An arginine projects from a loop of the target, an HNH endonuclease, offering a binder a positive charge, a long stem to pack against and a backbone to hydrogen-bond with. The binder here was a 69-residue minibinder. All structures and effects on binding were computed, and none was checked by experiment.

Target sequence: MKLTKIQRAELKQKFGGHCAYCGELLGDKWHADHLIAVVRDIETGKPSKPENDVIENLVPTCTACNHNKRSMSLEAWRDLLAHYRDVQVIRDCSQVRHLVRFGLVKFIQEPIVFYFEKMGIPEAILEAERHG

Starting binder: GLLSEEELEDYRIDLREYLYYKYGQNADGSPSSEPIADAAIDAKLDSMSIDEKNELFELYKAWFARENA

Modelled complex:
Amino acid sequence: MKLTKIQRAELKQKFGGHCAYCGELLGDKWHADHLIAVVRDIETGKPSKPENDVIENLVPTCTACNHNKRSMSLEAWRDLLAHYRDVQVIRDCSQVRHLVRFGLVKFIQEPIVFYFEKMGIPEAILEAERHG
Amino acid sequence: GLLSEEELEDYRIDLREYLYYKYGQNADGSPSSEPIADAAIDAKLDSMSIDEKNELFELYKAWFARENA
Repeated sequence: MKLTKIQRAELKQKFGGHCAYCGELLGDKWHADHLIAVVRDIETGKPSKPENDVIENLVPTCTACNHNKRSMSLEAWRDLLAHYRDVQVIRDCSQVRHLVRFGLVKFIQEPIVFYFEKMGIPEAILEAERHG
Repeated sequence: GLLSEEELEDYRIDLREYLYYKYGQNADGSPSSEPIADAAIDAKLDSMSIDEKNELFELYKAWFARENA
């Protein structure tokens, strides 16, 4: 989907100028992302749910979140972020193990909650889910 | 060395991350913003032999090192 200059400016402000996922203030470089999957056929690469390719299903994201999330669903990405915290950094980095052992690092064990979830689900996204 | 099936299972989420990266690229190599179905990724992983999973693990390690360099 192509956005007009006005639509892009409105999208950036959808969550008060914050990234929909991590909540960091957006700079000049940011990305539009589909919140509810436009599911892609692995073999053809074409969208299998094109009805979700609407502006109401777009959220603004920072580059870091866009890069890390890639093509994952939100739940797959939530699982990955929890895996980083609970498994991977402890398993793969001795410096982290030392810092944890000495009480210099403690991981927050709260559920992974995205910024847009704290602000509520936009009505347009709920509308798209009902019609998809 | 090569990992056992049990050891490979401990890396399942890591291997899934790599598959999302691999299949989440456009033809020109740029990242796609269109999610691939979780079931498709899991089916791909479940279809792999132990030898294929070990090859995938080597690709994952190389990729992960590049991403965090």

That arginine, R40, met the binder's long loop at P35 and I36. The binder's first helix lay along a helical surface of the target, with binder I13 against L80 and H83, D14 in a salt bridge with R91, and E17 hydrogen-bonded to Y84. The starting design was the first running best, and all replacements below refer to the binder.

## Candidate 1

With E17D+Y23M+P35M, the modelled interface deteriorated. The shorter D17 formed a salt bridge with target R70 but lost the hydrogen bond to Y84, while binder E67 lost its own bridge to R70. M23 gave up a backbone hydrogen bond to target R40, and M35, in the loop, added packing on target I36 and S71. The extra packing apparently did not offset the lost polar contacts.

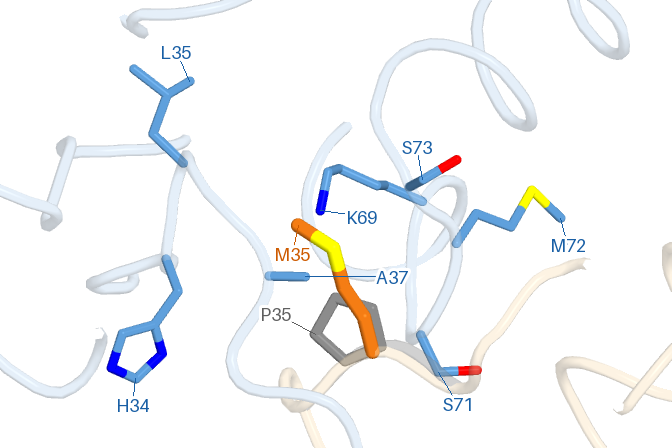
P35M is shown near target A37, S71 and M72, with the old side chain gray, the new one orange and target residues blue. These views use one predicted model apiece and draw its polar contacts as dashes; the text follows the consensus of the predictions, so the two can differ.

## Candidate 2

D14E+Y23L left the ranking essentially unchanged, and the starting design was retained. Longer by one methylene, E14 kept the contacts with target H83 and R91 and also reached Q88. L23 only grazed target I42 and lacked the tyrosine's backbone hydrogen bond to R40. A gain and a loss may have cancelled, or neither may have mattered much.

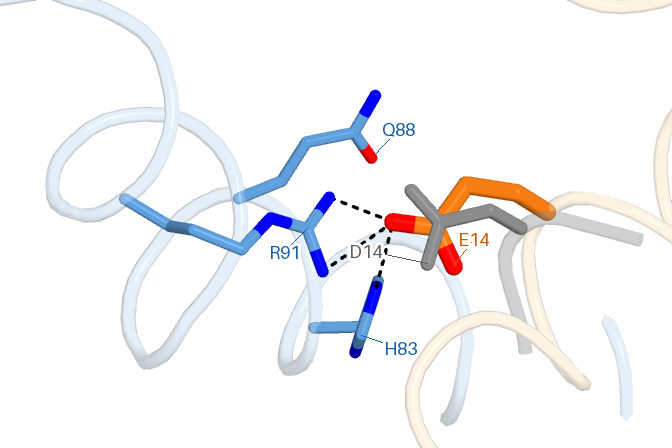
D14E is shown with target H83, Q88 and R91.

## Candidate 3

D14Q+Y21F+Q25R was less likely to bind, by the model. No reliable bound arrangement emerged, so only the old contacts offered clues. Glutamine removed the charge that paired with target R91, phenylalanine removed a hydroxyl near target R70, and R25 put a positive charge near target R40. Each plausibly suited these basic surroundings less well.

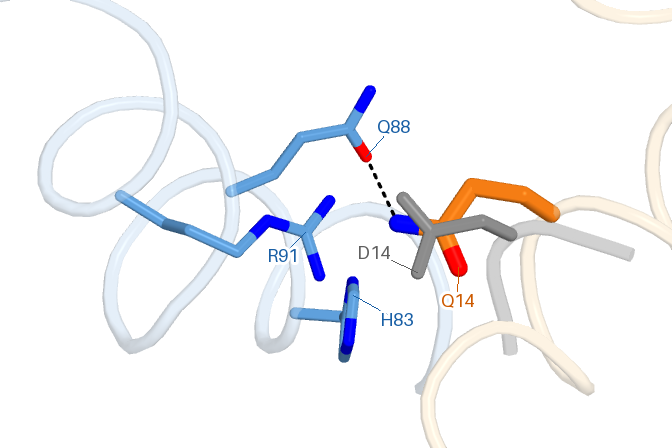
D14Q is shown beside target H83, Q88 and R91.

## Candidate 4

Y20R+Y21K+S32I ranked far lower. The model could not place this binder with confidence. The tyrosines of the first helix had packed on target M72, A76 and R70, and loop residue S32 had brushed R40, R70 and S71. Exchanging aromatic rings for positive charges so near R70 may have both removed packing and introduced repulsion.

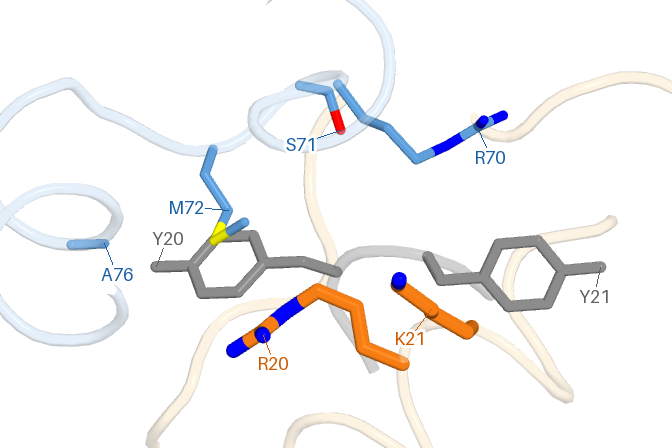
Y20R and Y21K are shown with target R70, S71, M72 and A76.

## Candidate 5

The model judged D14V+D38T less likely to bind. Its position on the target was uncertain. Valine could supply neither the hydrogen bond to target H83 nor the salt bridge to R91, and threonine replaced the aspartate in the second helix that had bonded to target S73. As with D14Q, losing the acid at position 14 was a possible cause, though never tested alone.

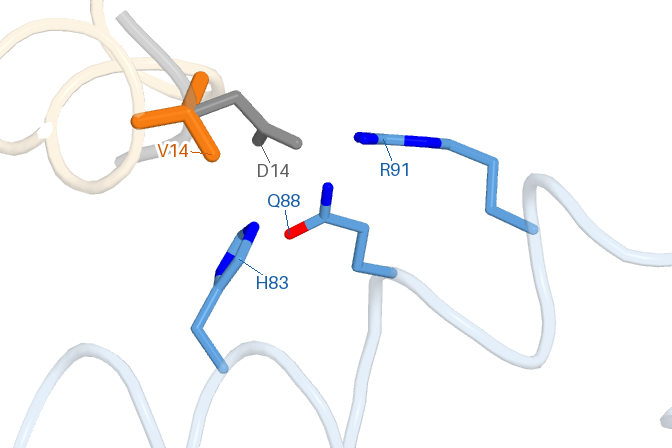
D14V is shown near target H83, Q88 and R91.

## Candidate 6

I13E+E17L+Y60F fell far down the ranking. Again there was no dependable model of the complex. E13 put a charge where isoleucine had packed on target L80 and H83, while L17 and F60 lacked the groups that had hydrogen-bonded to target Y84 and Q88. This surface seemed to need its greasy and polar partners in particular places.

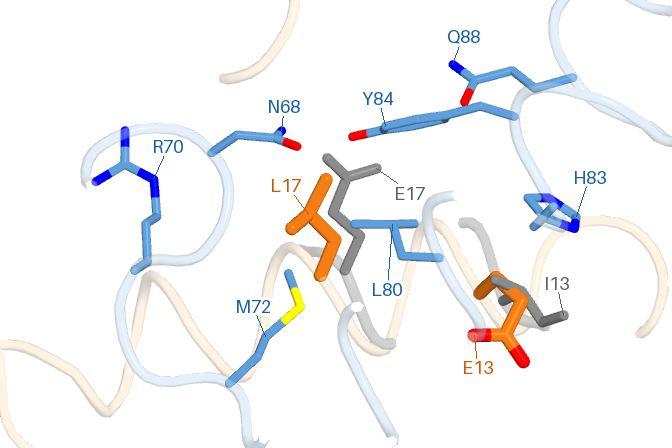
E17L and I13E are shown with target M72, L80, H83 and Y84.

## Candidate 7

D14E+P31H improved the modelled interface and became the running best. E14 again added packing on target Q88 while preserving its H83 and R91 contacts. In the loop, proline had made no lasting contact, whereas H31 packed on target R70, an arrangement that suits a flat ring and an arginine. D14E had brought no net gain alongside Y23L, so the benefit could have come from H31, from keeping Y23 with E14, or from both.

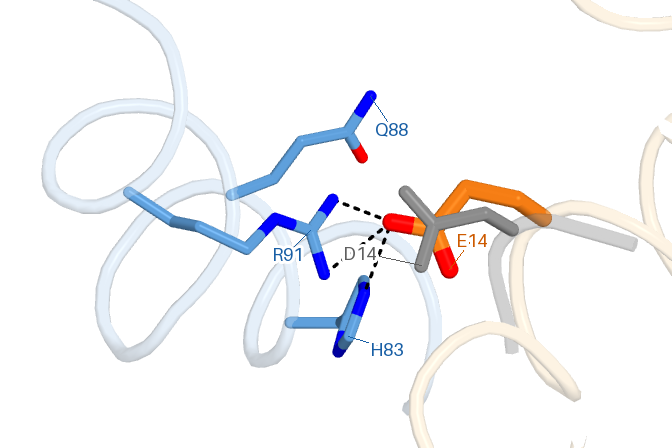
D14E is shown among target H83, Q88 and R91.

## Candidate 8

L2K+E17Q+Y20N ranked higher and was carried forward as the running best. Q17 no longer packed on target M72 but kept the L80 contact and the Y84 hydrogen bond, suggesting that a glutamate's reach and polarity mattered more here than its charge. The smaller N20 gave up packing on target S71 and A76 but hydrogen-bonded to the M72 backbone. Position 2 had no persistent contact before or after. Elsewhere, binder H31 and S33 gained hydrogen bonds to target R70 and H34, and binder K44 packed on I42.

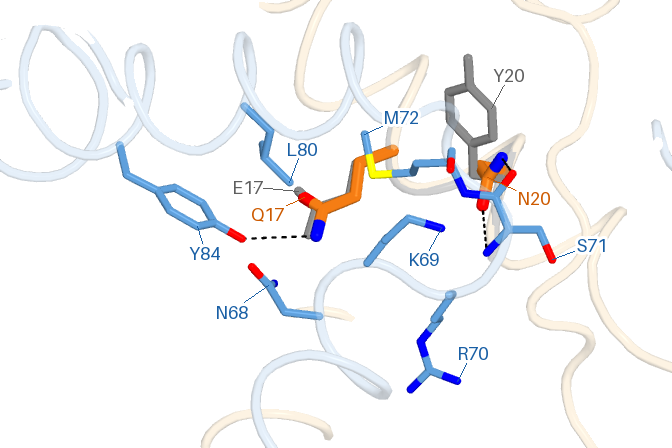
E17Q and Y20N are shown with target S71, M72, L80 and Y84.

## Candidate 9

The modelled interface deteriorated sharply with Q17S+K44V. S17 still touched target L80 but, presumably too short, lost the bond to Y84. In the second helix, K44 had laid its hydrocarbon stem on target I42 and paired its charge with E43, whereas valine scarcely reached I42. Binder loop contacts with target R40 and D33 also disappeared.

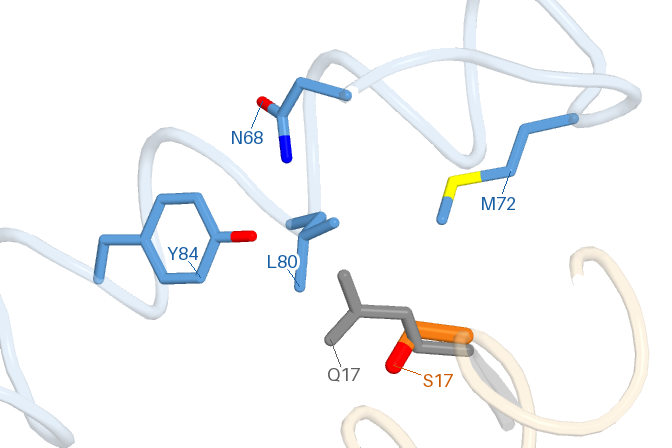
Q17S is shown near target M72, L80 and Y84.

## Candidate 10

Q17V+E34Q+E67W was much less likely to bind, by the model. V17 packed on target L80 but had no polar group for Y84. Loop residue Q34 kept target H34 and lost V38. In the third helix, W67 packed on target H67 at the expense of the salt bridge to R70, and binder H31 also lost its hydrogen bond to that arginine. Nonpolar contact appeared a poor substitute for these polar links.

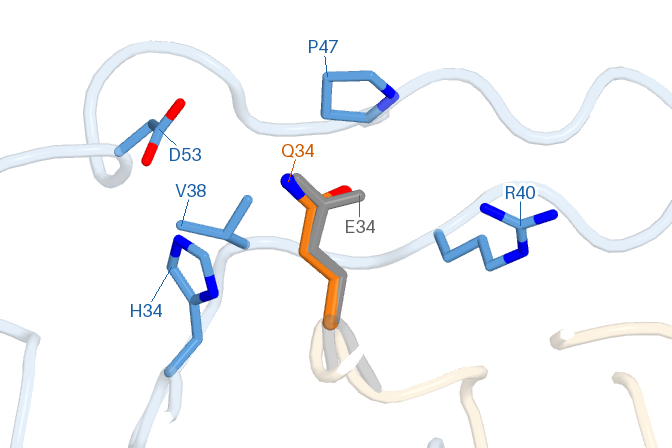
E34Q is shown with target H34, V38, R40 and P47.

## Candidate 11

I13M+H31L ranked lower. M13 extended the packing on target L80 and H83 to D79, while L31 stayed against target R70 but could not hydrogen-bond to it. Backbone hydrogen bonds appeared elsewhere, yet binder S32 and I36 stopped packing on target R40, and S32 lost its bond to S71. With gains and losses so mixed, the contacts gave no clear explanation.

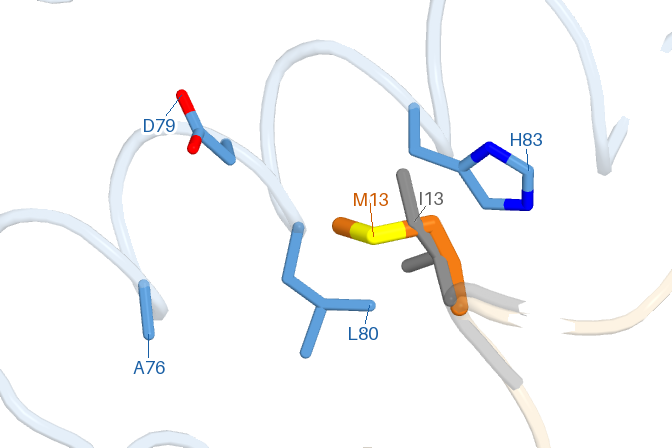
I13M is shown beside target A76, D79, L80 and H83.

## Candidate 12

I36S+D38F made predicted binding far less likely. No convincing complex was obtained. Binder I36 had packed on target R40 and S71 while bonding to S71 backbone to backbone, and D38 had hydrogen-bonded to target S73. Serine removed most of the packing surface, and phenylalanine put a bulky ring in a polar position; either could have unsettled the fit.

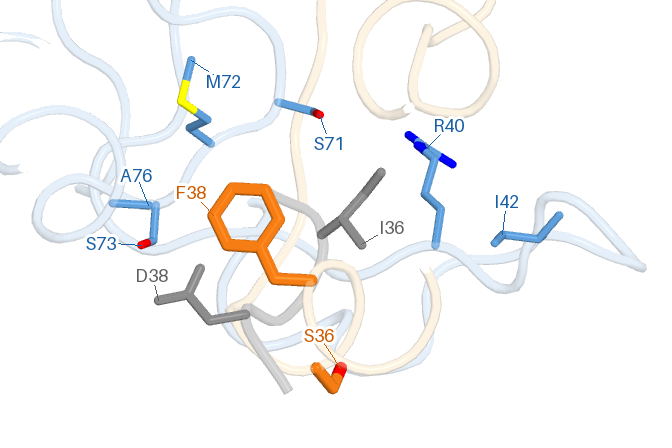
D38F and I36S are shown with target R40, I42, S71 and S73.

## Candidate 13

E34F+P35A improved the modelled interface, giving a new running best. Glutamate had packed on target H34 and V38, and F34 added R40 and P47, a largely nonpolar surface well suited to an aromatic ring. A35 preserved the backbone hydrogen bond with target R40. Binder H31 lost its hydrogen bond to R70, and S33 lost contact with target D33. The broader packing probably outweighed these losses, although alanine may also have helped.

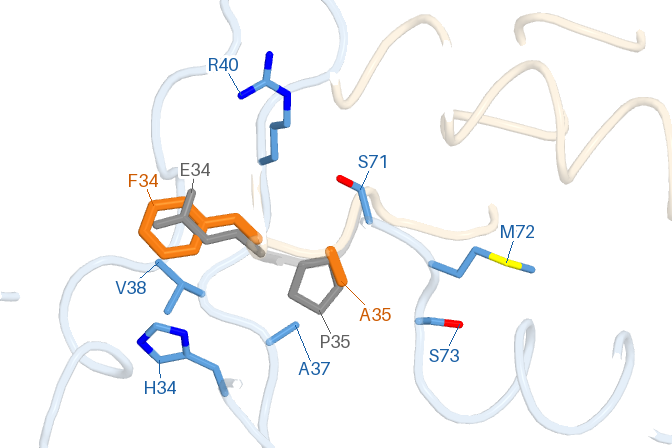
E34F and P35A are shown with target H34, A37, V38 and R40.

## Candidate 14

N20Y+D42E ranked far lower. The restored tyrosine packed on target M72, as asparagine had, and added a backbone hydrogen bond to S71; binder position 42 had no stable contact in either form. However, binder Y23 and Q25 lost backbone hydrogen bonds to target R40, and S32 lost its bond to S71. The larger ring may have displaced the neighbouring loop.

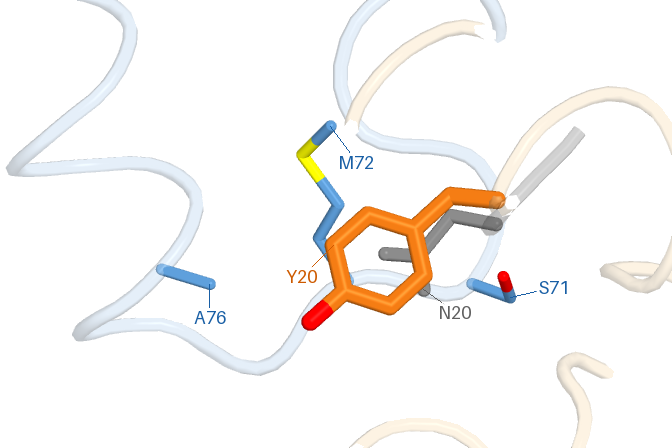
N20Y is shown near target S71, M72 and A76.

## Candidate 15

With A35S+I36V, the modelled interface deteriorated greatly. Both residues kept their backbone hydrogen bonds, but the shorter V36 no longer packed on target S71. Binder F34 gained a backbone bond to S71 while losing R40, and K44 lost target I42 and E43. These modest replacements seemed to shift the loop and second helix, although the local contacts hardly explained so large a drop.

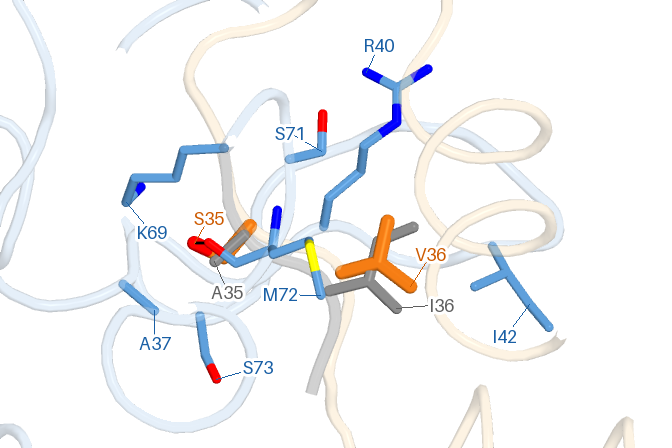
A35S and I36V are shown with target R40, I42 and S71.

## Candidate 16

By the model, F34T+K44M was far less likely to bind. T34 touched only target V38, abandoning H34, R40 and P47. M44 still packed on target I42 but had no charge for E43. Binder H31 and S33 regained hydrogen bonds, while Q25 lost its backbone bond to target R40 and A40 left I42. The result was consistent with a preference for the ring at 34, the charge at 44, or both.

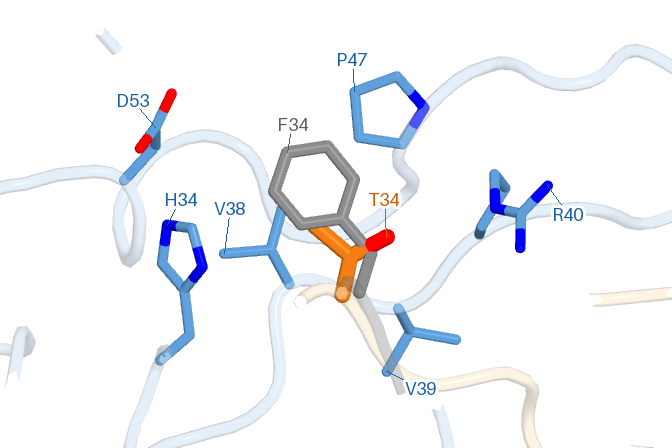
F34T is shown with target H34, V38, R40 and P47.

## What the predictions favored

The overall best was candidate 13, carrying L2K+D14E+E17Q+Y20N+P31H+E34F+P35A. It ranked far above the starting design, and its interface was predicted with confidence.

Final binder: GKLSEEELEDYRIELRQYLNYKYGQNADGSHSSFAIADAAIDAKLDSMSIDEKNELFELYKAWFARENA

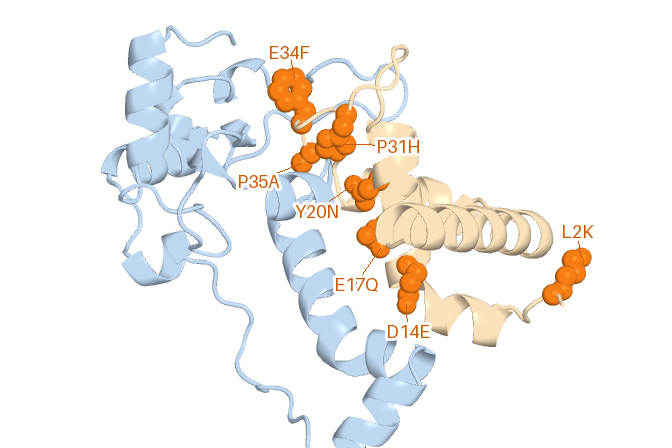
The whole final complex is shown with the target pale blue, the binder pale orange and the side chains that differ from the start as orange spheres.

Since replacements always came in groups, each preference is an inference. Along the binder's first helix, the predictions favored isoleucine at 13 against target L80 and H83, an acid at 14 for H83 and R91, and glutamine or glutamate at 17, long and polar enough to bond to Y84. Asparagine at 20 suited target M72, with tyrosines retained at 21 and 23 against R70 and I42.

In the binder's loop, they favored histidine at 31 against target R70, phenylalanine at 34 across H34, V38, R40 and P47, and alanine and isoleucine at 35 and 36, whose backbones paired with R40 and S71. Beyond the loop, binder D38, K44, Y60 and E67 supplied polar partners for target S73, E43, Q88 and R70, respectively.

The predictions argued against new positive charges near the target's arginines, short or nonpolar residues at binder position 17, smaller side chains at 34 and 36, and loss of the acid at 14 or the lysine at 44.